Binding the strands of an anti-sigma factor antagonist

A binding site built from β-strands and their loops poses a mixed chemical problem. Exposed backbone groups need hydrogen-bond partners, aromatic rings need cover, and closely spaced acids and bases attract and repel within the same small area. Here the target was an anti-sigma factor antagonist from Bacteroidota, possibly one domain of it, and the binder was a nanobody. All structures were computed, and every verdict on binding came from a prediction about the interface, not from an experiment.

Target: MIDYFILNGETTTISLSGRLLSDNDLQAVSAEVEKLKNWKVILDLKDLSYINSSGIAFLVRILTRSRVNGGDTVICKVNSSLQKLFDITKMQDVFKIYDNQEDAIAHFK

Starting nanobody: QVQLVESGGGLVQAGGSLRLSCAASGYIYSFSNIGWFRQAPGKEREGVAAMFNRTGRTLYADSVKGRFTISRDKGKNTVYLQMDSLKPEDTATYYCAARVIPYGGTVEQHWGQGTQVTVSS

Here is the predicted structure of the unmutated complex.
């Protein structure tokens, strides 16, 4: 089950918590992404405990959508439970990844 | 069925403080998060603060970070927003909300009716 919260401002921060595994999880978050008006997107993954290949593809789709809309998507706060998976899947080759939100916001300045 | 009722709003001078309360009937801990939103006239509703139920992590909009604190009293099923160093731009209707991600994928947001906060200079 996935929990999320979206903070709007100069950037859009999407904070994810829990496990991103199922089509139901993806549909819920996708519905909110479809409503975005600010495509300077930060994915805050501090509380994301698990993600599978479908979830990773979904994060990449957010990146593609943001770039199509003139923005970008970056990641911040990859936690220790996900670090090995991100290393194996080479997520750092796909996303700019920051340790904190402040540096992620600076990407868009 | 979850029902949320906000209280604690009012008129306050700039630099002042207010504490908003959100009383929940039902089992608020079955929700994925609990948060506060605000809407000023002519503006879109924006998230202000949230607490993730699973981890207890708190999240704040940049405009309120350091001034607002979300907390809860599990014994009373009550969520609070302590608002310090209030500014006129904090003037808005404040809503508490709980998000449910039910089995089946449809996201549901339960909203309170709102409480007015007015900050004068």
């Amino acid at each position: 089950m996935i929990d999320y919260f979206i903070l709007n401002g100069e950037t859009t921060t999407i904070s994810l918590s829990g496990r991103l595994l199922s089509d139901n999880d993806l549909q819920a978050v996708s519905a909110e992404v479809e409503k975005l008006k600010n495509w300077k997107v930060i994915l805050d993954l501090k509380d994301l405990s698990y993600i599978n290949s479908s979830g990773i593809a979904f994060l990449v789709r957010i990146l593609t959508r943001s770039r199509v809309n003139g923005g970008d998507t970056v990641i911040c706060k990859v936690n220790s439970s996900l670090q090995k998976l991100f290393d194996i899947t080479k997520m750092q080759d796909v996303f700019k990844i920051y340790d904190n939100q402040e540096d992620a916001i600076a990407h868009f300045k | 069925q979850v029902q949320l009722v906000e209280s604690g709003g009012g008129l306050v001078q700039a630099g002042g403080s207010l504490r908003l309360s959100c009383a929940a009937s039902g089992y608020i801990y079955s929700f994925s998060n609990i948060g506060w939103f605000r809407q000023a006239p002519g503006k879109e509703r924006e998230g202000v603060a949230a607490m993730f139920n699973r981890t207890g992590r708190t999240l704040y909009a940049d405009s309120v970070k350091g001034r607002f604190t979300i907390s809860r009293d599990k014994g009373k099923n009550t969520v609070y927003l302590q608002m310090d160093s209030l500014k006129p731009e904090d003037t808005a209707t404040y809503y508490c909300a709980a998000r449910v991600i039910p089995y089946g994928g449809t996201v549901e947001q339960h909203w309170g009716q709102g409480t007015q906060v007015t900050v004068s200079s």

Numbering runs sequentially along each chain and follows no antibody scheme. At the start, the nanobody's CDR loops and part of its framework lay against the target's strand residues Asp3, Tyr4, Phe5, Ser15, Ser17 and Asp44, and its loop residues Lys37, Lys46 and Asp47. Every mutation was in the nanobody. Each mutant was made from, and compared with, the best design so far, called the incumbent.

1. Valine was put in place of Leu59, a CDR2 residue that rested against the target's Phe5 and Ser15. The mutation was predicted to be neutral, and the incumbent stayed. Valine touched the target's Leu7 instead, while the binder's Thr55 gained a hydrogen bond to Asp47. One hydrophobic contact seemed to substitute for another.

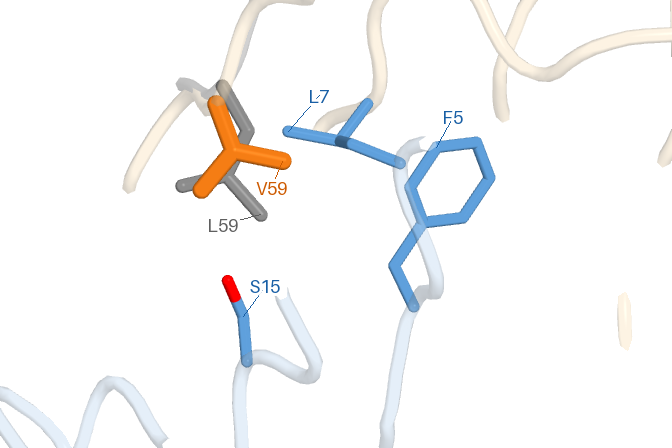
Valine (new side chain, orange) in place of Leu59 (old side chain, gray), with the target's Phe5, Leu7 and Ser15 in blue. In every panel, a dashed line is a polar contact in that particular model; some don't hold up in repeat predictions, and the text doesn't count them.

2. Glutamate went in place of Arg57 in CDR2. The arginine formed salt bridges with the target's Asp44 and Asp47 and lay along Lys46, close to the like charge of Lys77. Computed binding went down sharply, and no reliable complex emerged. A carboxylate facing these aspartates would probably be repelled, whatever the nearby lysines offered.

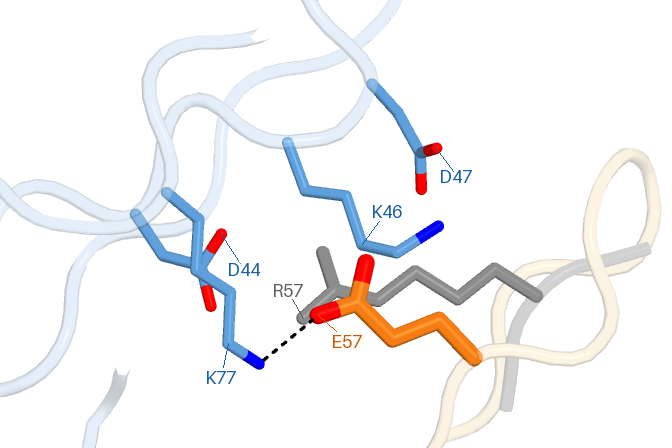
Glutamate in place of Arg57, with the target's Asp44, Lys46, Asp47 and Lys77.

3. This mutant had glycine in place of Phe52, whose CDR2 ring spanned the target's Asp3, Tyr4, Phe5, Ser15 and Ser17. The calculation strongly disfavored it and could not place the binder with confidence. Removing the ring presumably stripped a broad cover from the strands, and glycine may also have loosened the loop.

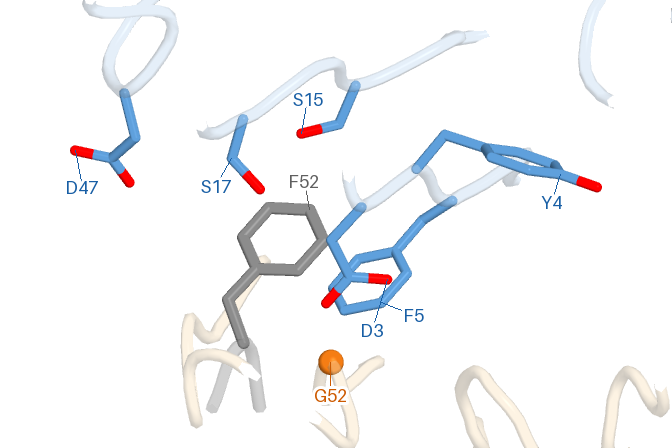
Glycine in place of Phe52, with the target's Asp3, Tyr4, Phe5, Ser15 and Ser17.

4. Tyrosine was tried in place of Leu59, the neighbor of the target's Phe5 and Ser15. By the model, this mutant was much less likely to bind. Its orientation was uncertain, but since valine had been tolerated, the larger, rigid ring may have lacked room.

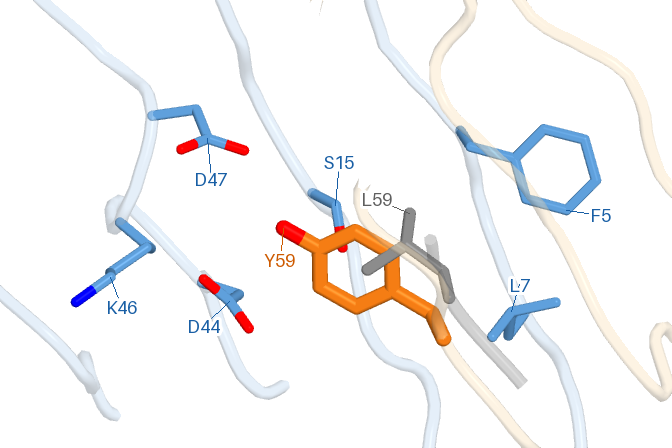
Tyrosine in place of Leu59, with target residues including Phe5, Leu7 and Ser15.

5. Serine was put in place of Asn33 in CDR1. The asparagine lay against the target's Asp3, hydrogen-bonded to it through both backbone and side chain, and also bonded to the backbone of Tyr4. The modelled interface improved greatly, and this mutant became the incumbent.

Serine kept the hydrogen bonds to Asp3 but gave up the one to Tyr4. The binder's Thr55 gained a hydrogen bond to Asp47, while its Phe52 and Leu59 lost contact with Phe5. The binder's Arg99, previously just resting on Tyr4, now hydrogen-bonded to it and formed a salt bridge with Asp3. The smaller serine may have made room for that arrangement.

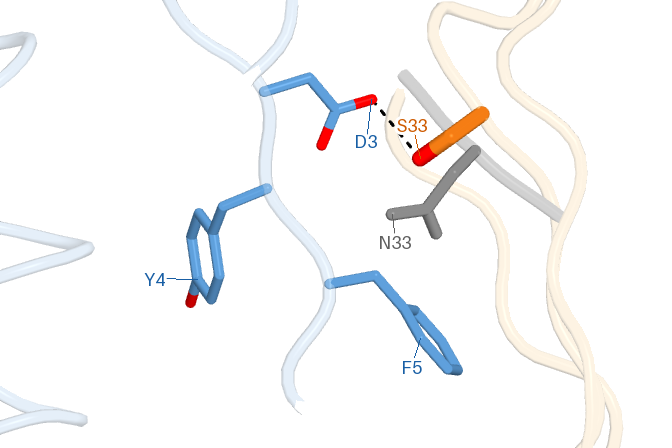
Serine in place of Asn33, with the target's Asp3, Tyr4 and Phe5.

6. Asparagine went in place of Arg99, the CDR3 residue that paired with the target's Asp3 and bonded to the backbone and side chain of Tyr4. Computed binding hardly changed, so the serine mutant remained the incumbent. Asparagine hydrogen-bonded to Asp3 and the Tyr4 backbone, and the framework's Glu46 and Gly47 reached the target's Asn8. These contacts may have offset the lost salt bridge.

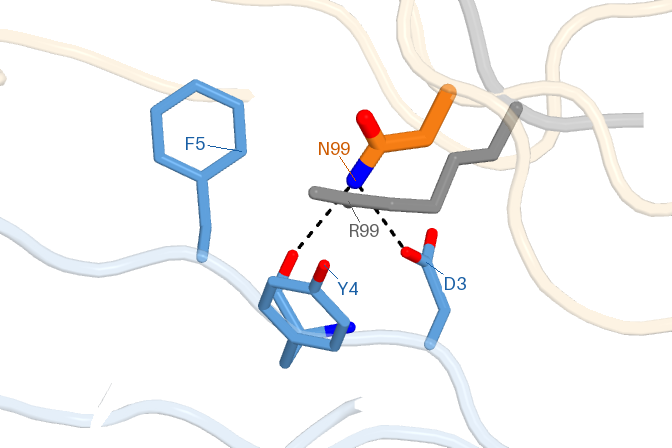
Asparagine in place of Arg99, with the target's Asp3, Tyr4 and Phe5.

7. This mutant combined tyrosine in place of Gly35 with valine in place of Phe52. The CDR1 glycine grazed the target's Phe5, and the phenylalanine covered Asp3, Tyr4, Ser15 and Ser17. The pair was predicted to be highly deleterious and gave no dependable binding geometry. Crowding at position 35 and lost cover at 52 were both plausible, but their effects could not be separated.

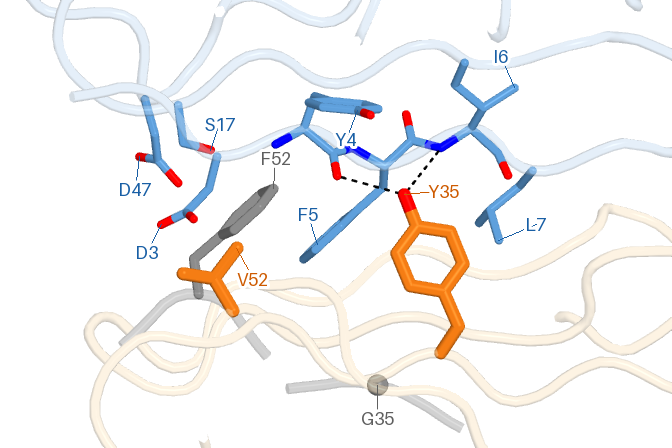
Tyrosine in place of Gly35 and valine in place of Phe52, with target residues including Asp3, Tyr4, Phe5 and Ser17.

8. Lysine in place of Arg57 came together with methionine in place of Arg99. The first arginine bridged the target's Asp44 and Asp47, and the second held Asp3 and Tyr4. The modelled interface deteriorated severely, leaving no trustworthy arrangement. Lysine keeps the charge but lacks arginine's broad hydrogen-bonding group, and methionine offers neither, so either mutation could have been responsible.

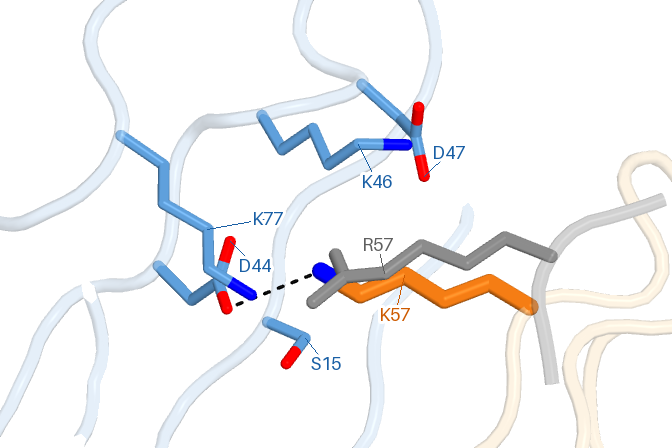
Lysine in place of Arg57, with target residues including Asp44, Lys46, Asp47 and Lys77.

9. CDR2 received valine in place of Thr55 and tryptophan in place of Leu59. The threonine touched and hydrogen-bonded to the target's Asp47, and the leucine touched Ser15. The calculation heavily disfavored the combination, and the docking was uncertain. Valine removed a hydroxyl and tryptophan added bulk, but this mutant alone could not show which mattered.

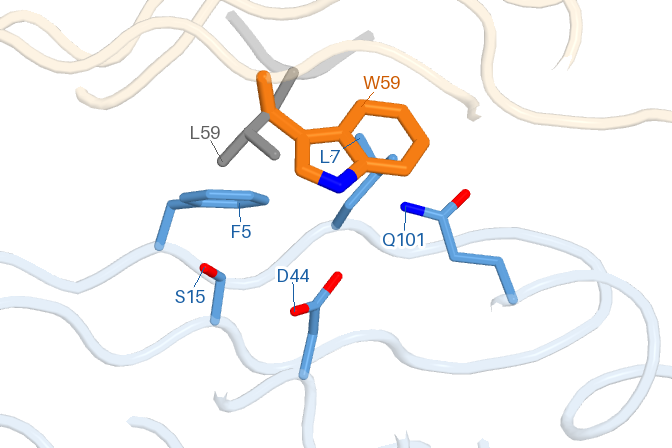
Tryptophan in place of Leu59, with target residues including Phe5, Leu7 and Ser15.

10. Isoleucine was put in place of Ala50, whose methyl group in CDR2 met the target's Phe5. Computed binding fell steeply, and the model settled on no convincing complex. Although isoleucine is a natural partner for an aromatic ring, the space was probably too tight for it.

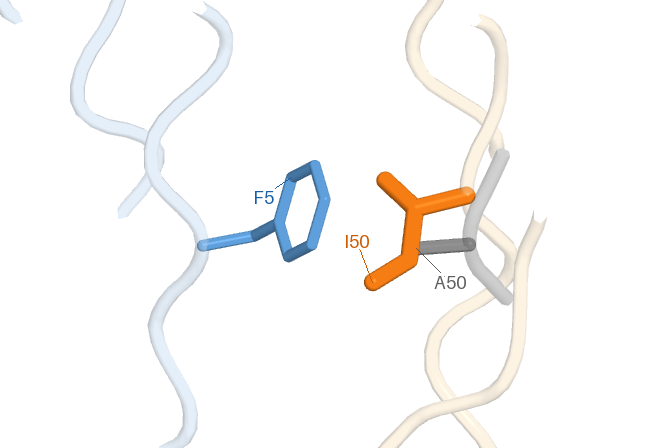
Isoleucine in place of Ala50, with the target's Phe5.

11. Aspartate went in place of Arg99, the partner of the target's Asp3 and Tyr4. This mutant was far less likely to bind, by the model. The nanobody adopted a different pose, with Asp99 hydrogen-bonded to the target's Thr64. Since the similarly sized asparagine had been tolerated, repulsion from Asp3 was the likely cause.

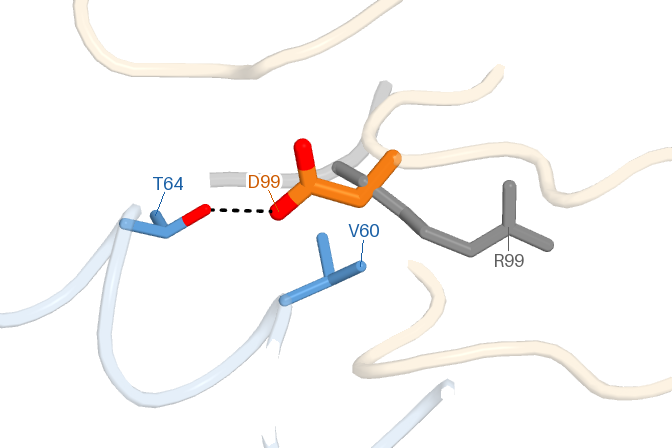
Aspartate in place of Arg99, with the old binder laid onto the new pose and the target's Val60 and Thr64 drawn.

12. Tyrosine was tried in place of Thr55, which lay against the target's Asp47 and hydrogen-bonded to it. The predicted effect was strongly deleterious. Tyrosine still touched Asp47 but made no hydrogen bond, and the binder's Phe52 regained contact with Phe5. Tyrosine's hydroxyl probably sat too far from the backbone to do threonine's job.

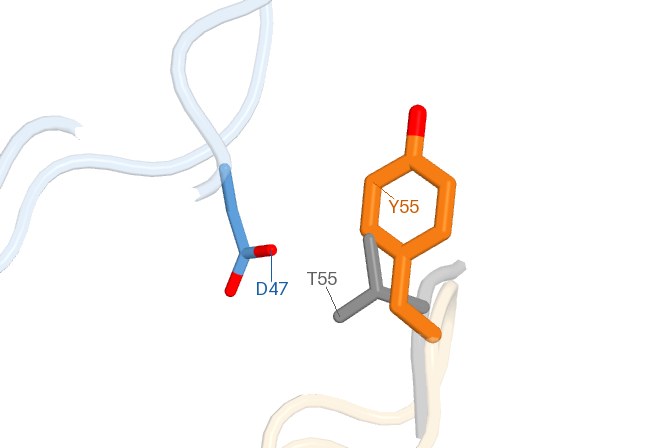
Tyrosine in place of Thr55, with the target's Asp47.

13. Leucine was put in place of Gly105, a CDR3 residue that only brushed the target's Met1. Computed binding went down. Leucine found no consistent partner, although the binder's Phe52 again reached Phe5. The contacts did not explain the loss, which might reflect the loop's need for a flexible glycine.

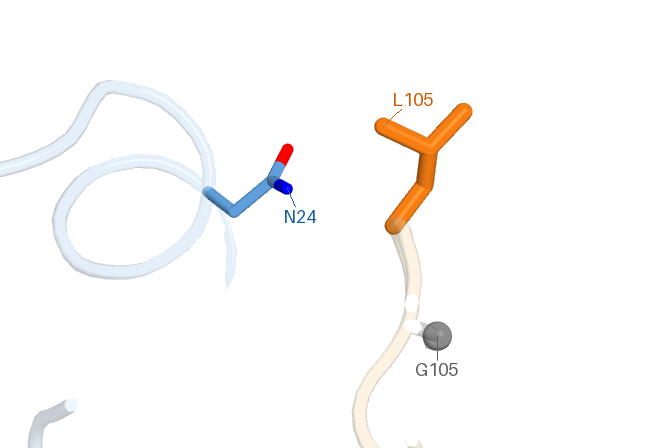
Leucine in place of Gly105, with the old binder laid onto the new pose and the target's Asn24 drawn.

14. Tryptophan in place of Leu59, next to the target's Ser15, was now tested alone. The modelled interface deteriorated greatly, with no credible placement of the binder. Tryptophan was therefore sufficient for a loss like that of mutant 9. Together with the tyrosine and valine results, this suggested a size limit at position 59.

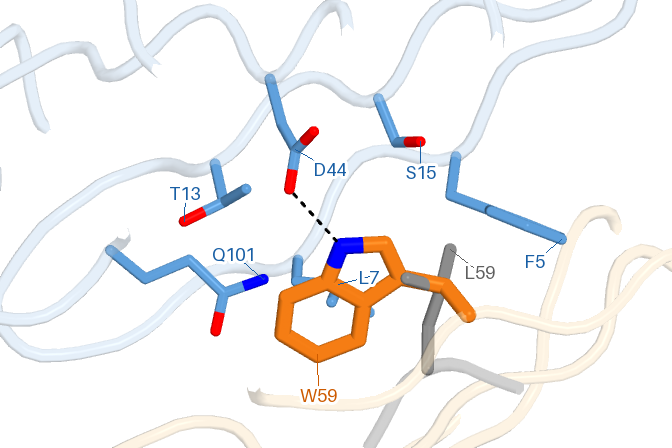
Tryptophan in place of Leu59, with target residues including Phe5, Leu7, Thr13 and Ser15.

15. Asparagine in place of Arg99 was joined with leucine in place of Gly105. The arginine engaged the target's Asp3 and Tyr4, and the glycine lightly touched Met1. The calculation disfavored the pair by a wide margin and yielded no reliable structure. The loss exceeded that of either mutation alone, perhaps because an altered CDR3 depended more on its salt bridge.

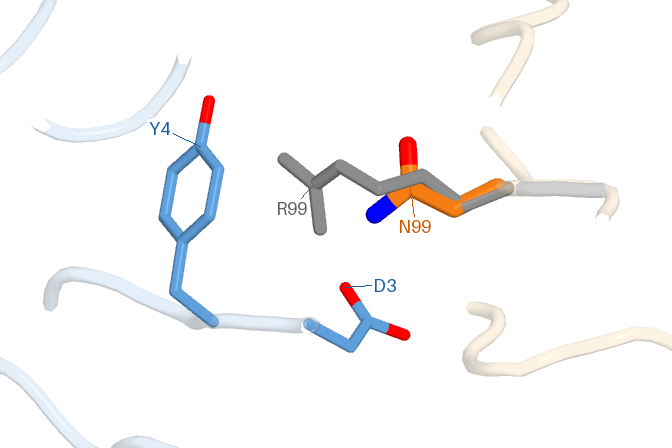
Asparagine in place of Arg99, with the mutant laid onto the earlier design's pose and the target's Asp3 and Tyr4 drawn.

16. Lysine went in place of Arg99, which bridged to the target's Asp3 and hydrogen-bonded to Tyr4. The mutation was predicted to be deleterious. Lysine kept its contact with Tyr4 and the bond to that backbone, and the binder's Leu59 returned to Phe5, but the link to Asp3 disappeared. Arginine and asparagine had each engaged Asp3 and Tyr4 together, so that double reach may have mattered more than charge alone.

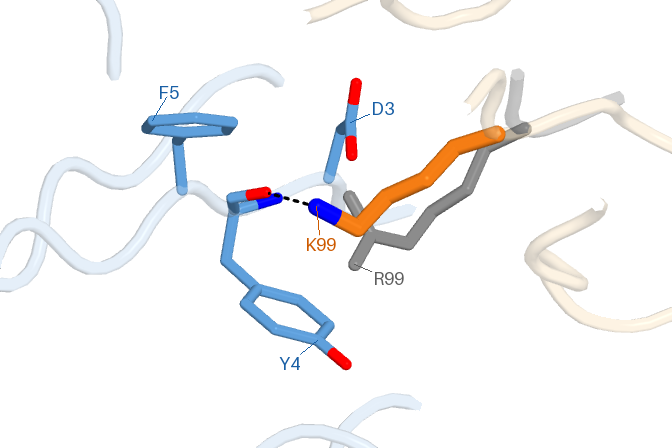
Lysine in place of Arg99, with the target's Asp3, Tyr4 and Phe5.

17. CDR3 received arginine in place of Tyr103 and isoleucine in place of Val107. Neither original residue had a consistent contact with the target. Computed binding went up, and this mutant became the incumbent. Arg103 also had no regular partner, while Ile107 just reached the target's Ile2 and Asp3. Such faint contacts did not explain the gain, and neither mutation could be credited separately.

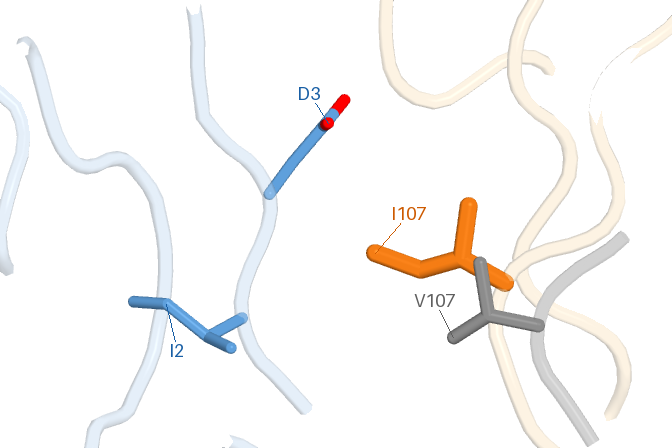
Isoleucine in place of Val107, with the target's Ile2 and Asp3.

18. Asparagine in place of Arg99 was paired with arginine in place of Gln109, also in CDR3. Arg99 held the target's Asp3 and Tyr4, whereas Gln109 had no lasting target contact. The pair was predicted to be neutral and was not carried forward. Asn99 hydrogen-bonded to Asp3, and both new residues bonded to the Tyr4 backbone. The binder's Ser33 and Phe52 also met Phe5, and its Thr106 met Asn24, possibly balancing the lost salt bridge.

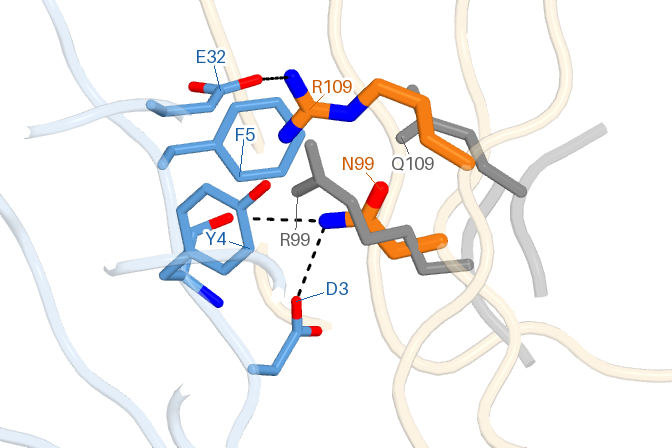
Asparagine in place of Arg99 and arginine in place of Gln109, with target residues including Asp3, Tyr4 and Phe5.

19. Asparagine alone was put in place of Arg99, again the partner of the target's Asp3 and Tyr4. By the model, this mutant was less likely to bind than the incumbent. Asparagine bonded to Asp3 and the Tyr4 backbone as before, and the binder's Ile107 touched Tyr4, but the Asn8 contacts of mutant 6 were not gained. The comparison suggested that Arg109 had compensated in mutant 18, and that a mutation neutral in one background could be costly in another.

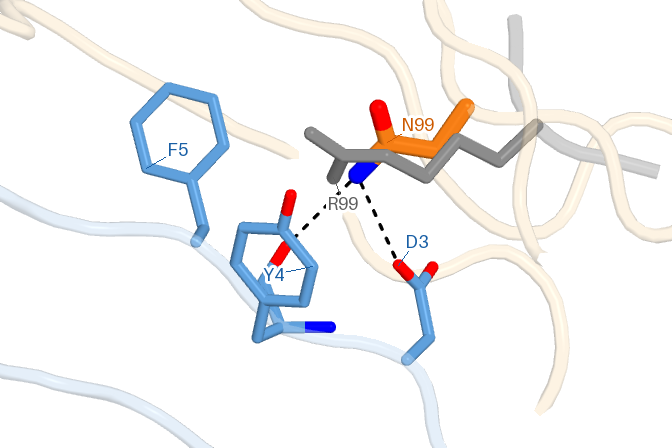
Asparagine in place of Arg99, with the target's Asp3, Tyr4 and Phe5.

The best design overall was mutant 17, carrying serine in place of Asn33, arginine in place of Tyr103 and isoleucine in place of Val107. Its computed binding was far better than that of the starting nanobody, although its interface was predicted with only moderate confidence.

Final nanobody: QVQLVESGGGLVQAGGSLRLSCAASGYIYSFSSIGWFRQAPGKEREGVAAMFNRTGRTLYADSVKGRFTISRDKGKNTVYLQMDSLKPEDTATYYCAARVIPRGGTIEQHWGQGTQVTVSS

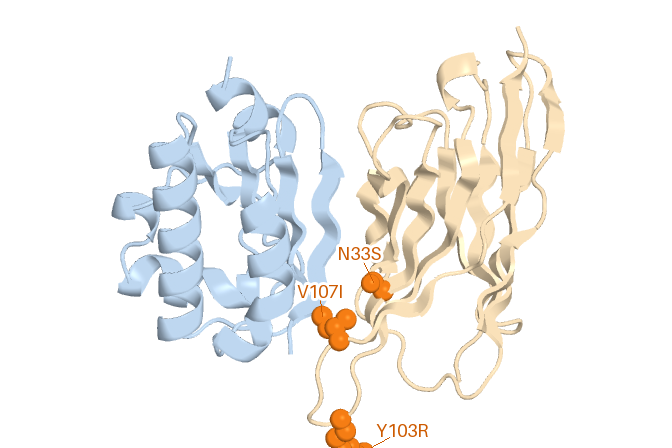
The whole final complex, with the target pale blue, the binder pale orange and the side chains that differ from the start as orange spheres.

The predictions favored a binder that met the target's aspartates with well-placed hydrogen-bond donors. The target's Asp3 was served by the binder's Ser32, Ser33 and Arg99, the last also holding the Tyr4 backbone. The target's Asp44 and Asp47 paired with the binder's Arg57, supported by the short hydroxyl side chain of Thr55 and a bond from Arg54 to the Asp47 backbone. Between these polar anchors, the binder's Phe52 gave broad aromatic cover to the strands, while its Phe37, Ala50 and Leu59 met the target's Phe5. At the edges, binder Glu44 paired with target Lys37 and binder Ile101 touched Met1, though neither was tested by mutation.

The calculation favored serine at binder position 33, a small residue at 50, a modest aliphatic one at 59, glycine at 105, and arginine at 103 together with isoleucine at 107. It disfavored acids at 57 or 99, lysine as a stand-in for Arg99, loss of the ring at 52, and large aromatic side chains at 55 or 59.